How can a binder grip a site where hydrophobic side chains sit among charges, small polar groups and exposed backbone? That is the problem posed by this stress-response A/B barrel domain-containing protein from Helotiales. The site runs from a helix through a loop into a strand, and any polar group buried there needs a partner to replace the water it loses.

Target sequence: MAGIIRITMFKAPTQSSRDALLKNYEKLSKTAVKNSTPYILSLQAGESQPNDPRTQGYSVVAKTEFKDLEDMKYYEDSCEAHRWFKGEVKNLGVEGVCCVFFEASVVG

The binder is a nanobody, which starts as: QLQLVESGGGLVQAGGSLRLSCTASGSGNWFGWFRQGPGKEREFVAVISGDGEYTYYVDSVKGRFTISRDNAKNTLYLQMNSLKSEDTAVYYCAAWVYRGRLKKYWGKGTRVTVSS

Predicted complex (target, then binder):
């Protein structure tokens, strides 16, 4: 059934901040639970290609997928692993965050 | 697809110990045990990450039950010590595998009866 796709992008200006974000996403993928079991359907993160001016400084991108809106809201509001992740972001000198989520209307 | 086969259930006296096993036909990202007591819904017991680094337990079994894996044998274990009558249930092995998306698989269960 259709899930929720969440795209999160960070303006992380230094290589150390980009490396830390990716390491923290790896830990997030291993620790995020709802009712003590895994619930994130998919998590992929990587560095963007910085040589394109259309990136507008967004240097790390993550795609997360959830079964439904309830799980995405849990991720946002209640997940302890994600709370830890957000706390770590505050220490990384990130200059901007863009986050969107959606149900796919077009599937190729 | 992924097959899970439990073993090790049986009758045991209160205070006793039992070890459950679950052999998987392939690797997975998370493995766990659930149980269903008479007239109750299936409940979470314990889960372990595929690399073994993270474990979680329901409060009622903490300190008494230990989940572990032998990756070479693709086998999940649940060591159950200090068993109580309330632990009587059918125990189910579960696995979570990322194949594009997270998919959950169940074994058929093994019965544990704790006599008082």
């Amino acid at each position: 059934m259709a899930g929720i796709i969440r795209i999160t992008m960070f303006k992380a200006p230094t290589q150390s901040s980009r490396d830390a974000l990716l390491k923290n996403y790896e830990k997030l993928s291993k620790t995020a639970v709802k009712n003590s079991t895994p619930y994130i359907l998919s998590l992929q993160a990587g560095e963007s290609q910085p040589n394109d001016p259309r990136t507008q400084g967004y240097s790390v991108v993550a795609k997360t997928e959830f079964k439904d809106l309830e799980d995405m809201k849990y991720y946002e509001d209640s997940c302890e692993a994600h709370r830890w992740f957000k706390g770590e972001v505050k220490n990384l000198g990130v200059e901007g965050v863009c986050c969107v989520f959606f149900e796919a209307s077009v599937v190729g | 697809q992924l097959q899970l086969v439990e073993s090790g259930g049986g009758l045991v006296q209160a205070g006793g110990s039992l070890r459950l096993s679950c052999t998987a036909s392939g690797s997975g990202n998370w493995f766990g045990w659930f149980r269903q007591g008479p007239g109750k819904e299936r409940e979470f017991v314990a889960v372990i990450s595929g690399d073994g680094e993270y474990t979680y337990y329901v409060d009622s079994v903490k300190g008494r039950f230990t989940i572990s894996r032998d990756n070479a044998k693709n086998t999940l274990y649940l060591q159950m010590n200090s068993l109580k009558s309330e632990d009587t249930a059918v125990y189910y092995c579960a696995a979570w595998v990322y194949r594009g998306r997270l998919k959950k698989y169940w074994g058929k269960g093994t019965r544990v009866t704790v006599s008082s």

Numbering is sequential along each chain and follows no antibody scheme. All structures and binding outcomes here are computer predictions from a modelled interface, with nothing measured.

At the start, binder Trp30, Asp51 and Tyr54 surround target Lys30 on the helix. Binder Phe44, Tyr56 and Trp96 cover the loop, while binder Arg101 and Leu102 reach the strands.

## Mutant 1: Y98R

Binder Tyr98 only grazes target Pro38, Ile40 and Leu41. With arginine in its place, the design ranks better, and the mutation is kept. Arg98 donates a hydrogen bond to the backbone of target Ile40, so its long, flexible side chain probably satisfies a carbonyl that tyrosine could not.

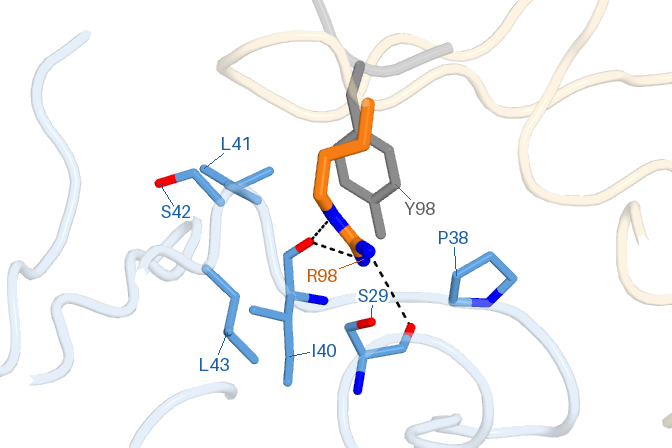
Y98R, with the old side chain gray, the new one orange, and target residues including Pro38, Ile40 and Leu41 blue. The close-ups each come from a single predicted structure, whose polar contacts are dashed; the text counts only contacts that most of the models share.

## Mutant 2: R101E

Binder Arg101 forms a salt bridge with target Glu65, and this mutation reverses its charge. The change is computed to be strongly unfavorable and is dropped. No reliable binding pose emerges, plausibly because attraction has become repulsion between carboxylates.

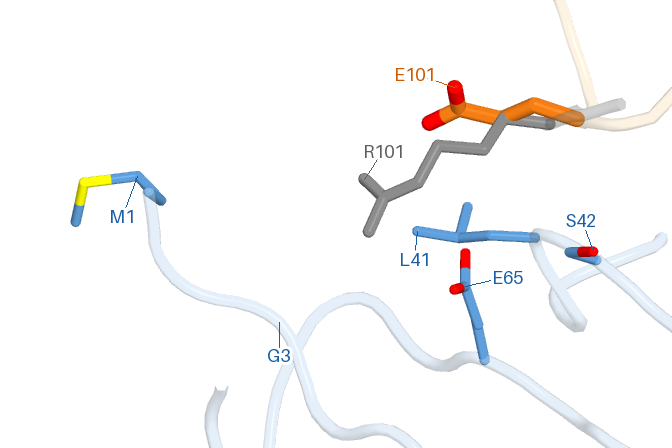
R101E with target Leu41, Ser42 and Glu65.

## Mutant 3: Y54T

Binder Tyr54 rests against target Thr31. Threonine ranks about level with the best design so far, so tyrosine stays. The smaller residue only brushes Thr31, but binder Trp30 now contacts that residue, which may compensate.

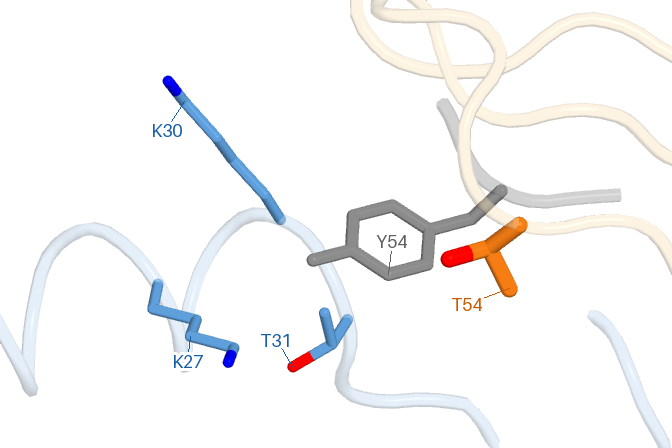
Y54T beside target Lys27, Lys30 and Thr31.

## Mutant 4: W30V

Binder Trp30 lies against target Lys30, Val33 and Pro38. The valine mutant ranks worse and is discarded. It cannot be placed with confidence; a likely explanation is that valine, although hydrophobic, is too short to span helix and loop as the indole ring does.

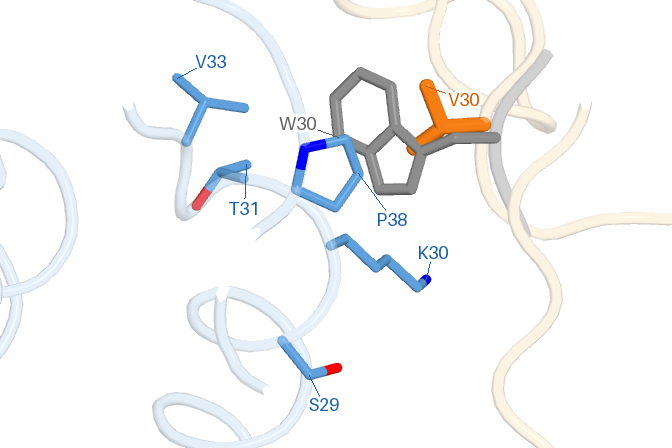
W30V among target Lys30, Val33 and Pro38.

## Mutant 5: L102Y

Binder Leu102 nestles against target Pro38, Tyr39 and Leu41, and its backbone hydrogen-bonds to that of Leu41. Tyrosine here ranks far worse, so leucine remains. The mutant has no dependable pose. A long, rigid ring may fit this spot poorly and push the backbones apart.

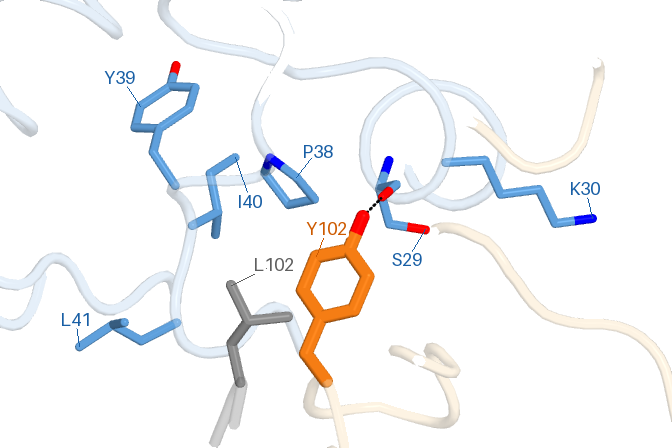
L102Y with target Pro38, Tyr39, Ile40 and Leu41.

## Mutant 6: Y54H/Y56G

Binder Tyr54 contacts target Thr31, while binder Tyr56 covers target Val33 and Ser36. Replacing both is computed to be roughly neutral, and neither mutation is kept. His54 makes no lasting contact and Gly56 only skims Ser36, which binder Val47 now meets. Neither tyrosine appears essential.

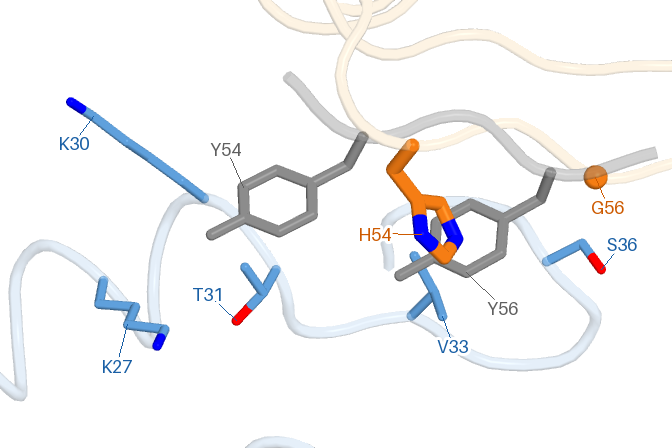
Y54H/Y56G near target Thr31, Val33 and Ser36.

## Mutant 7: G28A/S49T

Neither Gly28 nor Ser49 of the binder touches the target consistently. The double mutant ranks better and becomes the best design so far. Ala28 still has no steady contact, and Thr49 just reaches target Lys30. Elsewhere, binder Glu53 gains a salt bridge to Lys30, and binder Arg98 settles against target Leu41 and Ser42. The benefit may come indirectly through loop shape, and neither mutation can be credited alone.

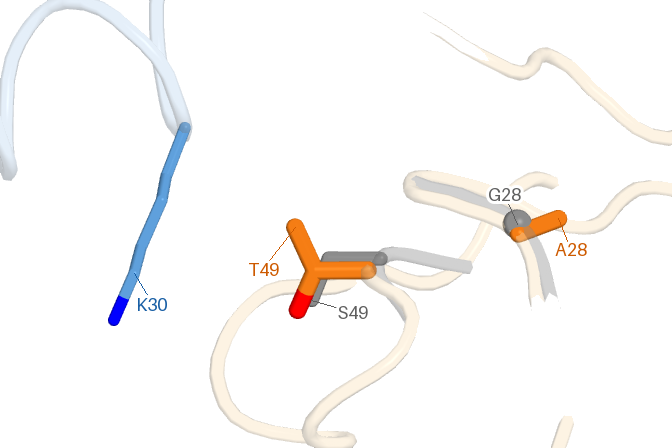
G28A/S49T with target Lys30.

## Mutant 8: G100P

Binder Gly100 lightly touches target Leu41 and Ser42. Proline leaves the ranking about the same and is not adopted. Its contacts are equally faint, suggesting that the loop tolerates a more restricted backbone without gaining from it.

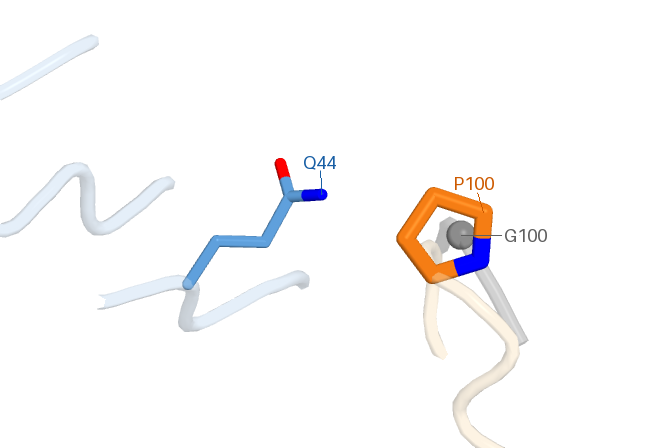
G100P near target Gln44.

## Mutant 9: L102I

Binder Leu102, seated on target Pro38, Tyr39 and Leu41, is exchanged for its isomer. The computed effect is neutral, and leucine stays. Ile102 preserves the packing with Pro38 and Leu41 and the backbone hydrogen bond, although it loses Tyr39 and binder Arg98 loses Leu41. An aliphatic side chain of this size seems sufficient.

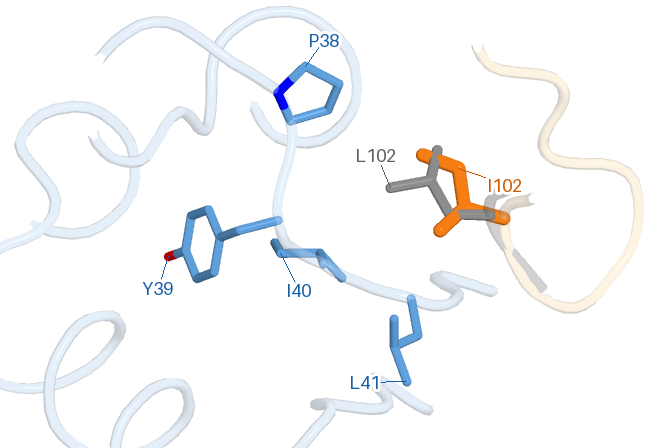
L102I against target Pro38, Tyr39, Ile40 and Leu41.

## Mutant 10: L102G

This mutation removes the side chain that binder Leu102 lays on target Pro38, Tyr39 and Leu41. The mutant ranks far worse and is rejected. Gly102 scarcely meets Leu41, the backbone hydrogen bond disappears, and binder Trp96 loses target Thr37. A new backbone hydrogen bond from binder Gly100 to target Ser42 does not compensate. Leucine probably both buries hydrophobic surface and steadies the backbone pairing.

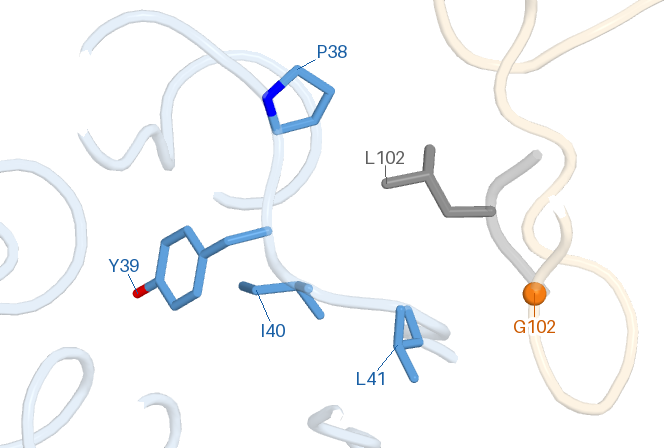
L102G beside target Pro38, Tyr39, Ile40 and Leu41.

## Mutant 11: E53Q/Y54L

Binder Glu53 pairs with the charge of target Lys30, and binder Tyr54 leans on Lys30 and Thr31. Together the mutations are computed to be unfavorable, and both are dropped. Gln53 has no stable contact, Leu54 only grazes Thr31, and binder Asp51 also loses its salt bridge to Lys30, although binder Tyr56 gains target Ser36. Lost charge pairing is a plausible cause, since position 54 tolerated other changes, but the leucine may contribute.

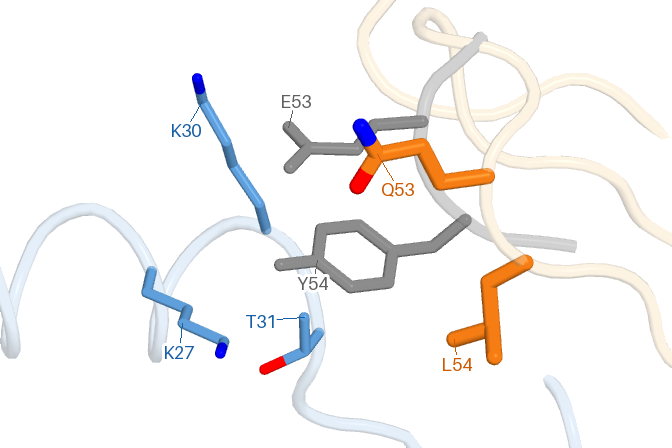
E53Q/Y54L with target Lys27, Lys30 and Thr31.

## Mutant 12: W96Q/R98F

Binder Trp96 covers target Thr37 and Pro38. Binder Arg98 hydrogen-bonds to the backbone of target Ser29 and Ile40 and lies along Ile40, Leu41 and Ser42. The mutant ranks far worse and is set aside. With no trustworthy pose, the cause is uncertain: glutamine lacks the broad aromatic face, and phenylalanine's side chain cannot donate hydrogen bonds.

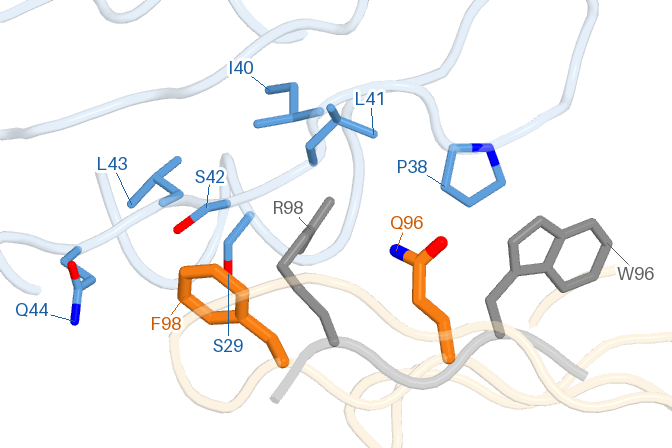
W96Q/R98F among target Ser29, Pro38, Ile40 and Leu41.

## Mutant 13: W30V/W96M

Binder Trp30 contacts target Ser29, Lys30 and Pro38 and hydrogen-bonds to the Lys30 backbone, while binder Trp96 meets target Thr37 and Pro38. Replacing both is computed to be highly unfavorable, so the tryptophans stay. The binding pose is unresolved, perhaps because smaller side chains leave Pro38 poorly covered. W30V ranked worse in an earlier background, and the share due to W96M is unknown.

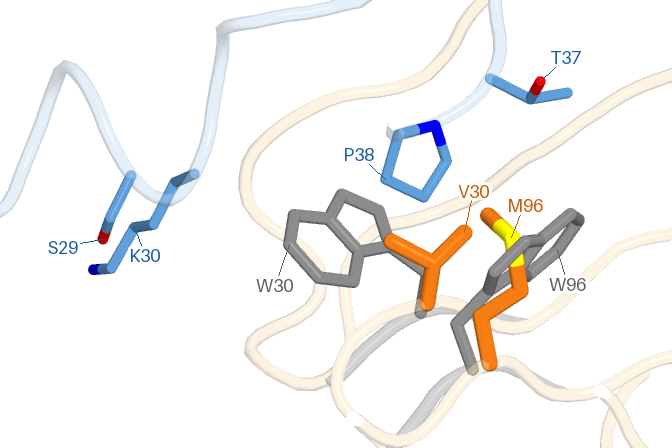
W30V/W96M laid onto the earlier design's pose, with target Ser29, Lys30, Thr37 and Pro38.

## Mutant 14: Y56N

Binder Tyr56 hydrogen-bonds to the backbone of target Thr31 and touches Val33. Asparagine ranks about the same and is not carried forward. It hydrogen-bonds to target Ser36 instead, apparently an even trade.

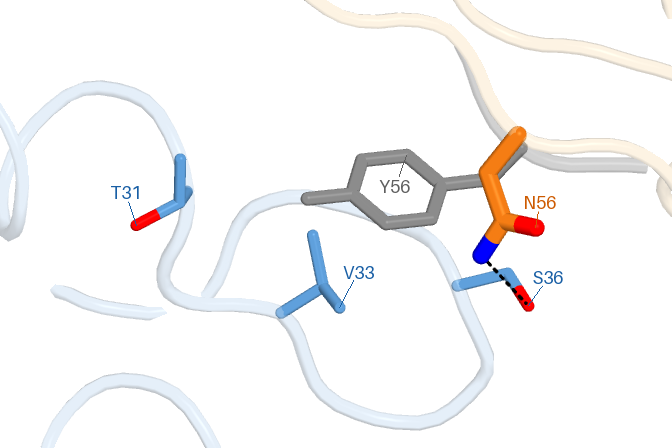
Y56N near target Thr31, Val33 and Ser36.

## Mutant 15: G100D/L102Q

Binder Gly100 brushes target Leu41 and Ser42, while binder Leu102 sits on Pro38, Tyr39 and Leu41 and pairs with the Leu41 backbone. This combination ranks far worse and is discarded. Asp100 finds no steady partner. Gln102 touches Leu41 and hydrogen-bonds to the backbone of target Ile40, but the original backbone pairing is gone, as is binder Arg98's packing with Leu41. A polar amide probably suits this hydrophobic patch poorly, though the aspartate could also matter.

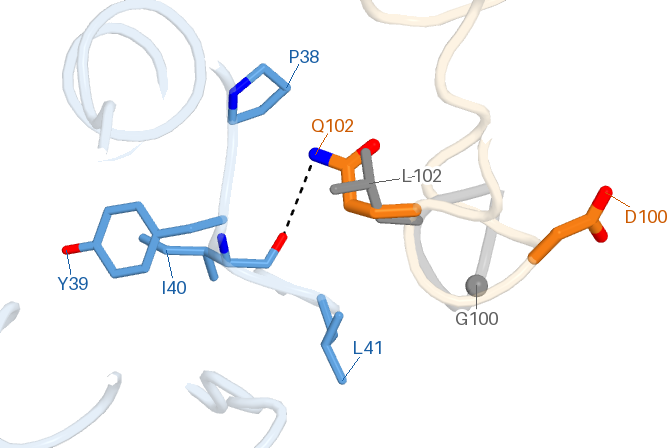
G100D/L102Q with target Pro38, Tyr39, Ile40 and Leu41.

## Mutant 16: D51G

Binder Asp51 makes a salt bridge with target Lys30. Glycine is computed to make little difference, and aspartate is retained. The bridge is lost, but binder Glu53 now also packs against Lys30, so this neighbouring acid may be enough.

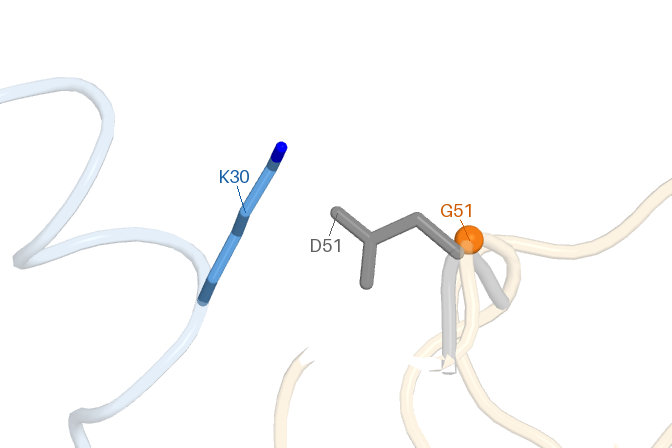
D51G beside target Lys30.

## Mutant 17: V97T

Binder Val97 has no persistent contact with the target. Threonine, similar in shape but polar, is computed to be favorable and is kept. It has no persistent contact either, so the contacts do not explain the gain.

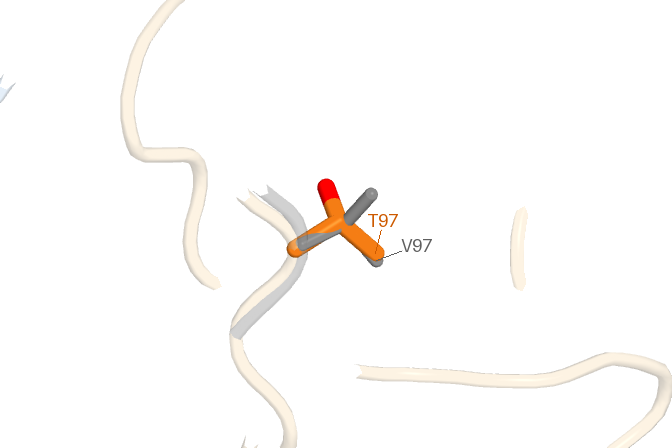
V97T, with no target residue close enough to draw.

## The final design and what the target wants

The best design overall carries G28A/S49T/V97T/Y98R and ranks far better than the start, with moderate confidence in its predicted interface.

Final sequence: QLQLVESGGGLVQAGGSLRLSCTASGSANWFGWFRQGPGKEREFVAVITGDGEYTYYVDSVKGRFTISRDNAKNTLYLQMNSLKSEDTAVYYCAAWTRRGRLKKYWGKGTRVTVSS

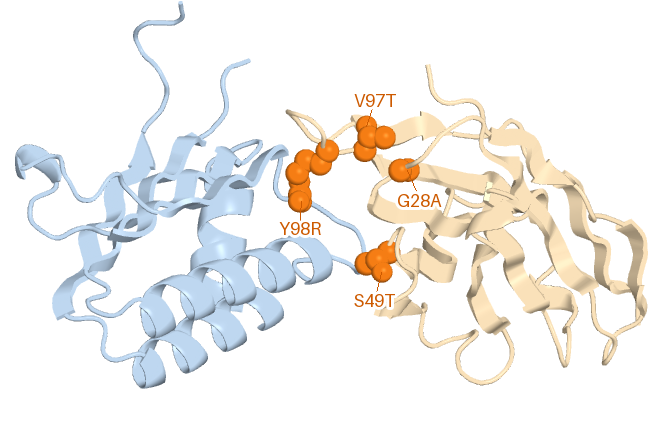
The whole final complex, with the target pale blue, the binder pale orange and the G28A/S49T/V97T/Y98R side chains as orange spheres.

The predictions favor hydrophobic cover around target Pro38 and Leu41. That means tryptophan at binder position 30, leucine or isoleucine at 102 with its backbone paired to Leu41, and probably tryptophan at 96, which is never changed alone. Around this core, they favor binder Arg98 to bond with target backbone carbonyls, binder Arg101 opposite target Glu65, and probably an acid at binder position 51 or 53 facing target Lys30.

Binder positions 54, 56 and 100 appear more forgiving. Ala28 with Thr49, and separately Thr97, are favored in the binder despite little or no direct contact. The predictions argue against shrinking binder Trp30, putting an acid at 101 or leaving target Lys30 without a charged partner, and against glycine, a bulky ring or probably a polar side chain at binder position 102.